# Substitutions in a nanobody against a Bacillus cereus group protein

The target is Group-specific protein from the Bacillus cereus group: MEIEALIVQPKEDVLICNLPCTLEVFEGVLGGNVSLMDLPYGYVLICKENKGKQINKVILKRNIEDTFIVVKKDGETGSVMGVKEEKDLLVDIFSKEHIVEEDFDVLVNVLC

The starting nanobody, numbered sequentially along its chain: EVQLVESGGGLVQAGGSLRLSCVASGIGASTDFMAWYRQPPGNERDWVATIILRSIQFADSVKGRFTVSRDNAKNTLYLQMNSLEPEDTATYYCWDYVKDIWGQGTLVTVSS

Modelled complex:
Amino acid sequence: MEIEALIVQPKEDVLICNLPCTLEVFEGVLGGNVSLMDLPYGYVLICKENKGKQINKVILKRNIEDTFIVVKKDGETGSVMGVKEEKDLLVDIFSKEHIVEEDFDVLVNVLC
Amino acid sequence: EVQLVESGGGLVQAGGSLRLSCVASGIGASTDFMAWYRQPPGNERDWVATIILRSIQFADSVKGRFTVSRDNAKNTLYLQMNSLEPEDTATYYCWDYVKDIWGQGTLVTVSS
């Protein structure tokens, strides 16, 4: 099963990419074991488990280091799922260097 | 159908160099979203490098000794391995993680 996800690299444009939805693929993209951070509206940030070496973004008052992936989580099952028609709004959000909770409010009118 | 074929492995003395090739062939083949992994004898596969378009990340154990390049005309990804150590002995694999396709691997043996 493939999902659309954002890949957010330091100092690069945000990418939207179809990825196989497996732990092995997320580990391959990020280069190691991964951990998850919950974001507003059911989004999830997947990042490396260990501290990185390069600050990428400041998200919800946390320094997020190195490349990370953004996906969505199903509220009922907790399963990872892809982003959808709101993906361009997500690109706009994650193109900022400093992201606060209110930046996610643009999603209210498009989420189902 | 996309296929990946690694080549360039062999026996080399410690301190030596080798260049591995990963040739991607078939309709839709590309080298844009690739990884290098290696599997030392009797051990699990270890991450070596991840390629996201023009951006390349390396495992700490090989950083500064290994580099990646590509020849788009030949649809080929290269792994240049310098200052080889006995600990670099492994079967090296390229992986298209978007299409989830692995090559068959090429054996590198570094003698002391």

All the structures described here, and every gain or loss in binding, are computational estimates rather than measurements.

## 1. p.Phe33Trp and p.Ser55Thr

The first variant combines p.Phe33Trp and p.Ser55Thr, and is predicted to bind far more loosely than the start. Originally, Phe33 in CDR1 rests against target Cys17, and Ser55 in CDR2 hydrogen-bonds to target Gln9. Both replacements add bulk and could crowd these contacts, but the variant cannot be placed reliably on the target. Neither is kept.

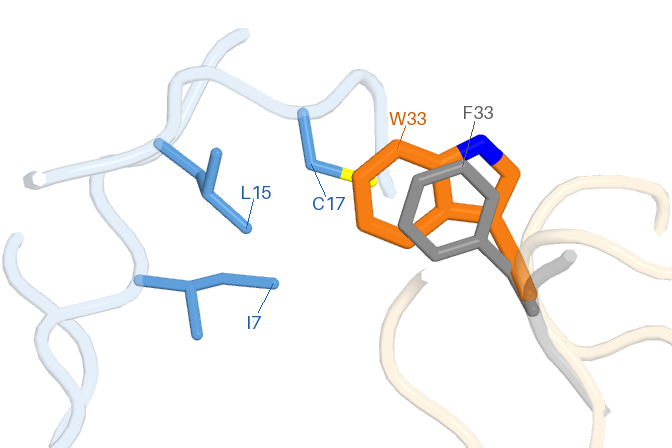
The p.Phe33Trp site, with the old side chain gray, the new one orange, and target Ile7, Leu15 and Cys17 blue. The close-ups each come from a single predicted structure, whose polar contacts are dashed; the description keeps to bonds found in a majority of the models.

## 2. p.Gln57Lys

For p.Gln57Lys, the prediction is weaker binding than the start. Gln57 in CDR2 hydrogen-bonds to target Thr67. Lysine replaces that neutral amide with a longer, charged side chain, but no dependable binding geometry emerges to explain the loss. The starting design stands.

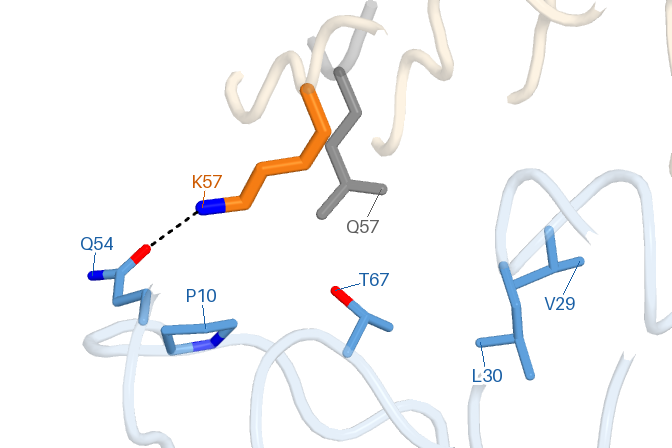
Substitution p.Gln57Lys with target Val29, Leu30 and Thr67.

## 3. p.Thr50Val and p.Val98Phe

Placing p.Thr50Val and p.Val98Phe in the starting design shifts predicted binding sharply downward. Thr50 in CDR2 hydrogen-bonds to the target's Gly28 backbone and lies against Val29, while Val98 in CDR3 only grazes the target. Valine lacks the hydroxyl for that bond, and phenylalanine may be too large, though the complex is too uncertain to tell. Both are dropped.

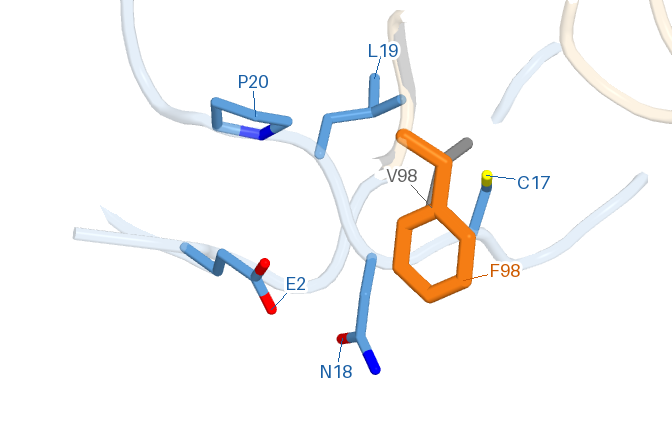
Substitution p.Val98Phe, overlaid on the earlier pose, with target Glu2 and Cys17 to Pro20.

## 4. p.Val98Ser

Following p.Val98Ser, predicted binding is enhanced. Like valine, serine only brushes target Glu2, Asn18, Leu19 and Pro20, and it no longer reaches Cys17. No new contact explains the gain, although a small polar group may suit this edge of the interface. The variant becomes the best design so far.

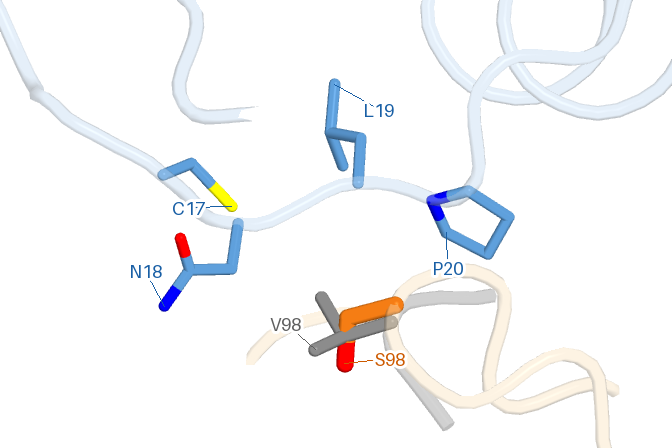
Substitution p.Val98Ser beside target Cys17, Asn18, Leu19 and Pro20.

## 5. p.Ile52Pro

For the p.Ile52Pro variant, computed affinity declines steeply. Both residues at this CDR2 position meet target Gln9, but other contacts move. Binder Thr50 switches its hydrogen bond from the target's Gly28 backbone to that of Val29, and framework Tyr37 now touches and hydrogen-bonds to Gly28. Proline's constrained backbone may reseat the binder unfavorably, and Ile52 stays.

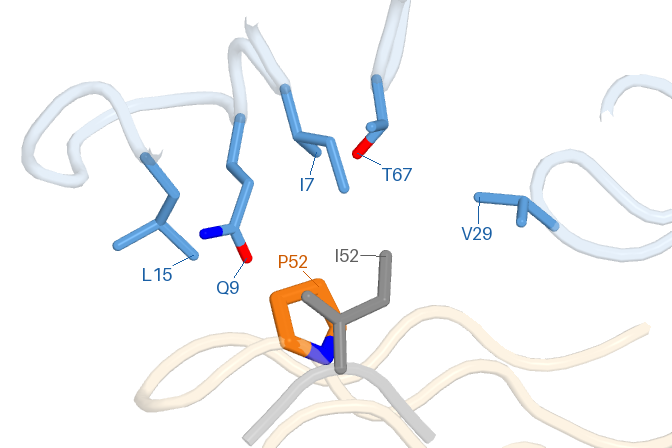
Substitution p.Ile52Pro among target Ile7, Gln9, Leu15 and Val29.

## 6. p.Thr50Ser, p.Leu53Trp and p.Tyr97Phe

Comparing p.Thr50Ser, p.Leu53Trp and p.Tyr97Phe with the best design so far gives the existing design a large predicted advantage. Trp53 keeps leucine's contact with target Leu15, Phe97 keeps tyrosine's with target Leu19 and Val29, and binder Ser55 gains one with target Glu12. Ser50, however, loses the hydrogen bond and merely skims target Gly28 and Val29. That is a plausible cause, though it is not isolated.

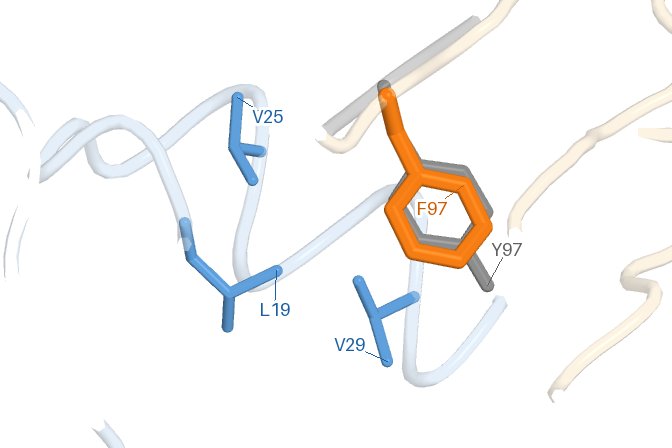
Substitution p.Tyr97Phe with target Leu19, Val25 and Val29.

## 7. p.Ile52Asn

Here the substitution is p.Ile52Asn, and the result is expected to be a much looser binder. Isoleucine sits against target Gln9, whereas the asparagine variant has no trustworthy placement. Together with the proline result, this suggests that isoleucine's shape and nonpolar surface both matter, and it is retained.

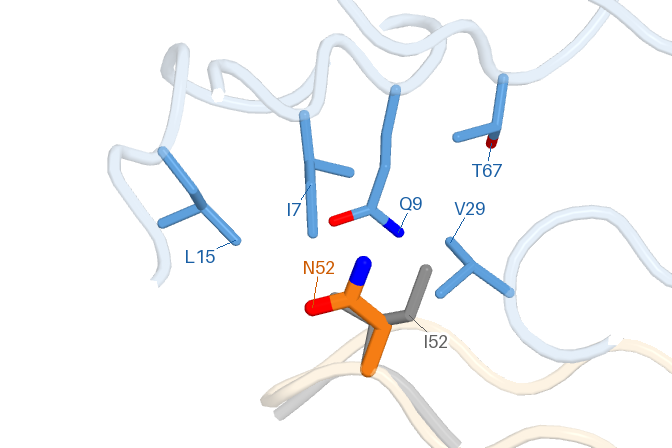
Substitution p.Ile52Asn, overlaid on the earlier pose, with target Ile7, Gln9 and Leu15.

## 8. p.Leu53Val and p.Gln57Lys

With p.Leu53Val and p.Gln57Lys, the prediction is improved binding. Gln57 has no stable partner by this stage, whereas Lys57 forms a salt bridge with target Asp66 and a hydrogen bond to the target's Leu30 backbone. The shorter Val53 nearly lets go of target Leu15, while binder Arg54 gains a salt bridge to target Glu12.

The new charge pairs may outweigh the lost packing. Lys57 alone was unfavorable in variant 2, so any benefit seems to depend on context. Both substitutions are carried forward with Ser98.

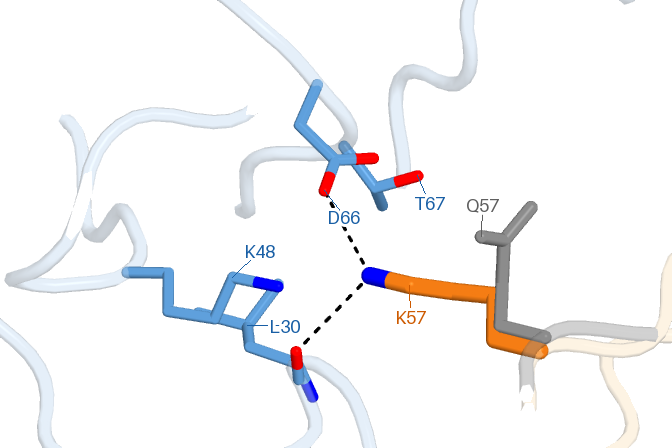
Substitution p.Gln57Lys with target Leu30, Lys48, Asp66 and Thr67.

## 9. p.Phe33Ile, p.Ile52Thr and p.Ser98Gly

Introducing p.Phe33Ile, p.Ile52Thr and p.Ser98Gly moves modelled binding strongly for the worse. Beforehand, Phe33 contacts target Cys17, Ile52 lies against target Ile7 and Gln9, and Ser98 is peripheral. Shrinking all three may remove too much packing, but there is no reliable complex to apportion the loss. The set is discarded.

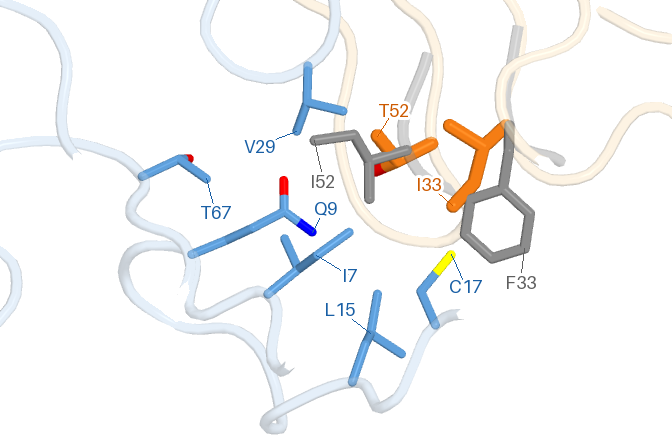
Substitutions p.Ile52Thr and p.Phe33Ile, overlaid on the earlier pose, with target Ile7, Gln9 and Cys17.

## 10. p.Phe33Trp and p.Ser55Gly

After p.Phe33Trp and p.Ser55Gly, predicted binding is greatly reduced, and neither is kept. The new arrangement is uncertain, but glycine has no hydroxyl to offer target Gln9, and tryptophan may crowd target Cys17. As in variant 1, the two positions change together, so their effects cannot be separated.

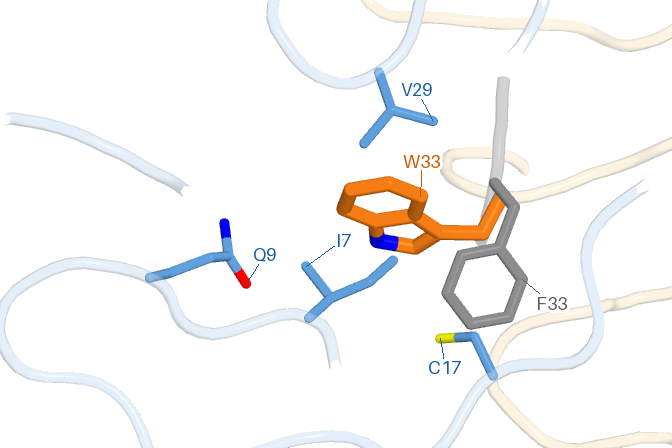
Substitution p.Phe33Trp with target Ile7, Gln9, Cys17 and Val29.

## 11. p.Ile52Leu and p.Trp95Phe

For p.Ile52Leu with p.Trp95Phe, expected affinity falls sharply. Ile52 contacts target Ile7 and Gln9, and Trp95 in CDR3 leans on the target helix at Glu24 and Val25. Both replacements remain hydrophobic, yet no convincing complex forms, suggesting that branching or ring size matters too. The original residues stay.

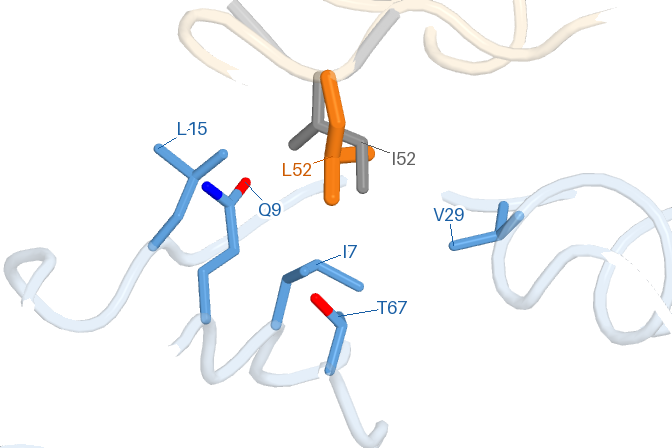
Substitution p.Ile52Leu among target Ile7, Gln9, Leu15 and Val29.

## 12. p.Ser55His and p.Lys57Phe

Set against the best design so far, p.Ser55His with p.Lys57Phe is at a large predicted disadvantage and is dropped. Phenylalanine cannot reproduce lysine's bonds to target Asp66 and Leu30, and histidine may not fit where serine meets target Gln9. This is chemical inference, since the variant's position is unresolved.

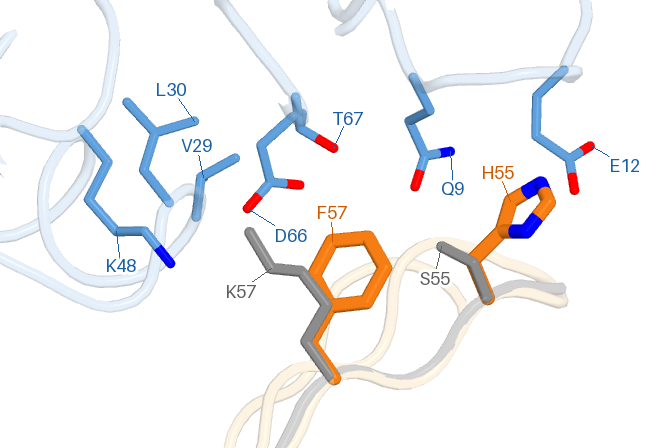
Substitutions p.Lys57Phe and p.Ser55His, overlaid on the earlier pose, with target Gln9, Leu30 and Asp66.

## 13. p.Ser55Phe and p.Ser98Lys

This variant carries p.Ser55Phe and p.Ser98Lys, and is modelled as a far looser binder. Phe55 removes the hydroxyl available to target Gln9, while Lys98 puts a long, charged chain where serine lightly touched target Asn18 to Pro20. With no secure geometry, either could be responsible. Both serines remain.

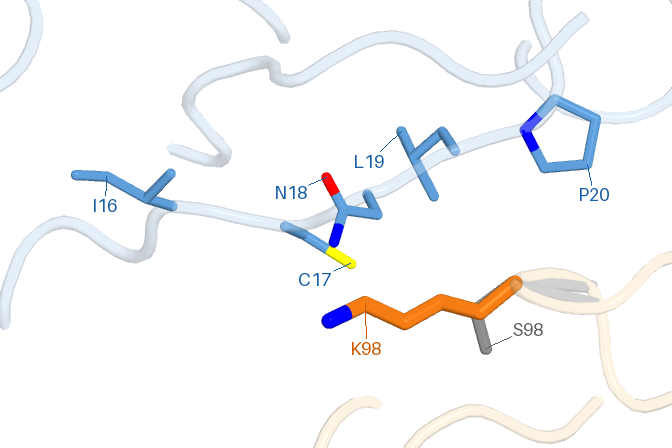
Substitution p.Ser98Lys, overlaid on the earlier pose, with target Ile16 to Pro20.

## 14. p.Ile52Pro, p.Tyr97Trp and p.Ser98Gly

For p.Ile52Pro, p.Tyr97Trp and p.Ser98Gly, the prediction is much weaker binding, and none is adopted. The new contacts cannot be assigned. Pro52, already unfavorable alone, may suffice to explain the loss. Tryptophan could also crowd target Leu19 and Val29, where Tyr97 sits, and glycine could loosen CDR3.

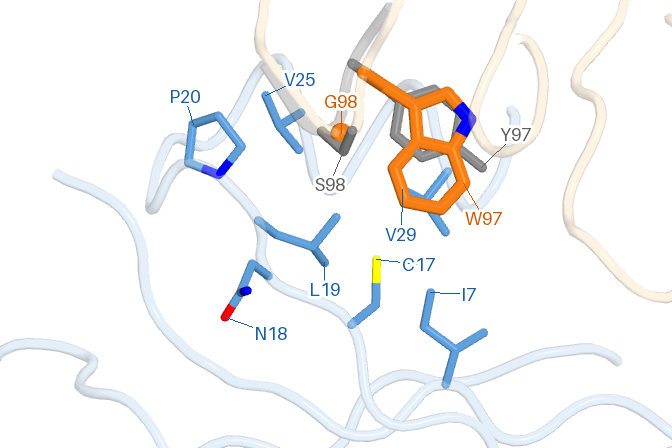
Substitutions p.Tyr97Trp and p.Ser98Gly, overlaid on the earlier pose, with target Leu19, Pro20, Val25 and Val29.

## 15. p.Thr50Asp and p.Ser55Leu

Adding p.Thr50Asp and p.Ser55Leu shifts computed binding far downward, and both are discarded. Thr50 and Ser55 hydrogen-bond to target Gly28 and Gln9, respectively. The variant finds no clear placement, but aspartate might bury a charge beside target Val29, and leucine's side chain cannot hydrogen-bond.

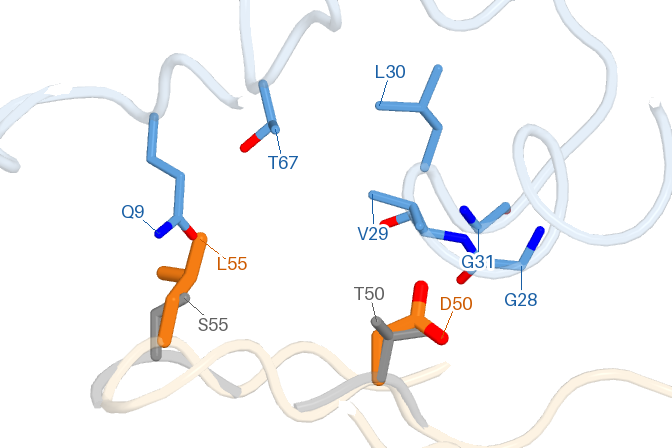
Substitutions p.Ser55Leu and p.Thr50Asp, overlaid on the earlier pose, with target Gln9, Gly28 and Val29.

## 16. p.Phe33Ile, p.Val53Leu and p.Tyr97Ile

Following p.Phe33Ile, p.Val53Leu and p.Tyr97Ile, predicted binding is enhanced. Ile33 preserves the contact with target Cys17, and the restored Leu53 again fits against target Leu15. Ile97 gives up target Leu19, keeps Val29 and adds Val25 and Gly28, suggesting that a branched aliphatic chain suits this helical face. No substitution can be credited alone, and all three enter the best design so far.

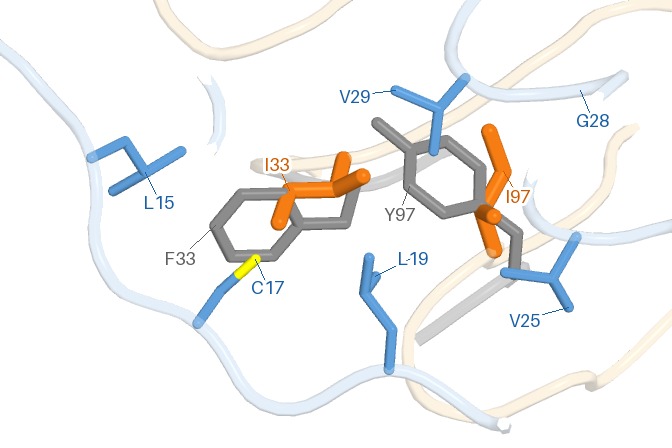
Substitutions p.Tyr97Ile and p.Phe33Ile with target Cys17, Val25, Gly28 and Val29.

## 17. p.Thr50Asn, p.Lys57Trp and p.Trp95Tyr

With p.Thr50Asn, p.Lys57Trp and p.Trp95Tyr, modelled affinity drops steeply, and the binder sits differently. Asn50 leaves target Gly28 and Val29 and just grazes Asn18. Trp57 trades the salt bridge to target Asp66 for a hydrogen bond to Glu2 and packing against Leu19 and Pro20. Tyr95 has no lasting target contact. The new interactions apparently cannot replace the old ones, and the set is rejected.

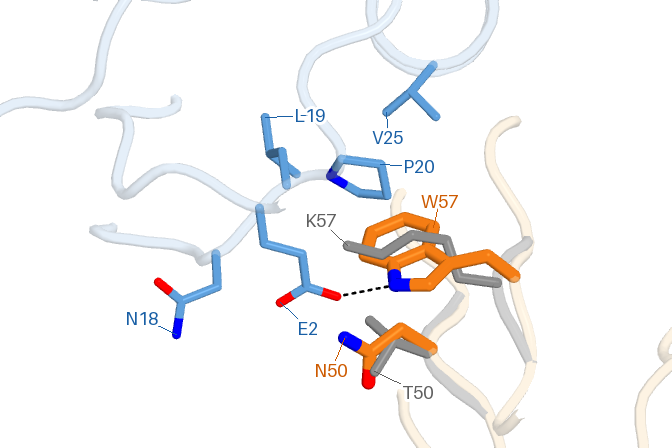
Substitutions p.Lys57Trp and p.Thr50Asn, with the old binder overlaid on the new pose, near target Glu2, Asn18, Leu19 and Pro20.

## 18. p.Ile97Phe

Between p.Ile97Phe and the best design so far, the prediction strongly favors the existing design. Phenylalanine still contacts target Gly28 and Val29 but loses Val25. This single change isolates a preference for isoleucine, which probably follows the helix surface better than a flat ring does.

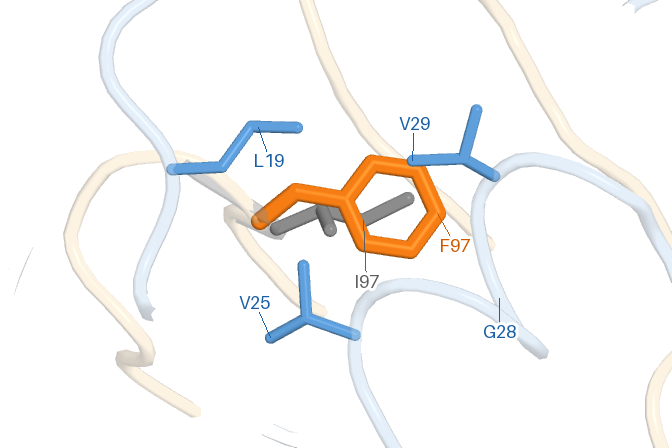
Substitution p.Ile97Phe with target Leu19, Val25, Gly28 and Val29.

## What the predictions favor

The best design overall is variant 16, predicted to bind far better than the start, with a confidently modelled interface. It carries p.Phe33Ile, p.Gln57Lys, p.Tyr97Ile and p.Val98Ser, with position 53 back to leucine.

Its sequence: EVQLVESGGGLVQAGGSLRLSCVASGIGASTDIMAWYRQPPGNERDWVATIILRSIKFADSVKGRFTVSRDNAKNTLYLQMNSLEPEDTATYYCWDISKDIWGQGTLVTVSS

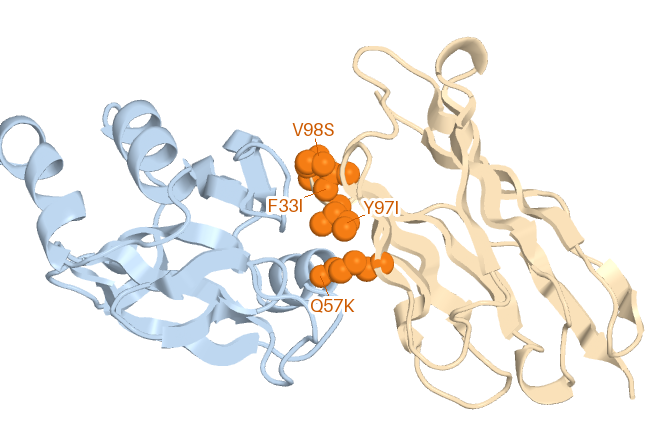
The final complex, with the target pale blue, the binder pale orange, and side chains that differ from the start as orange spheres.

The predictions favor closely fitted nonpolar side chains on two target surfaces. Against the helix, binder Trp95 covers Glu24 and Val25, and Ile97 spans Val25, Gly28 and Val29, with framework Trp47 on nearby target Gly31. Along the strands and adjoining loop, binder Ile33 meets Cys17, Leu53 meets Leu15, and Ile52 meets Ile7 and Gln9. Single substitutions support Ile52 and Ile97 most directly.

Around that packing, the favored design keeps small hydroxyl residues: Thr50 for the target's Gly28 backbone, Ser55 for target Gln9, and Ser98 at the edge. Thr50 and Ser55 are only ever changed in combinations, so their importance is less certain. Lys57 can pair with target Asp66, although its value depends on context. Like charges remain close between binder Lys57 and target Lys48, and between binder Asp100 and target Glu24.

The predictions argue against proline or asparagine at binder position 52 and phenylalanine in place of Ile97. More tentatively, they disfavor tryptophan at 33, aromatics at 57, bulk at 98, a smaller ring at 95, and giving up the hydrogen bonds at 50 and 55.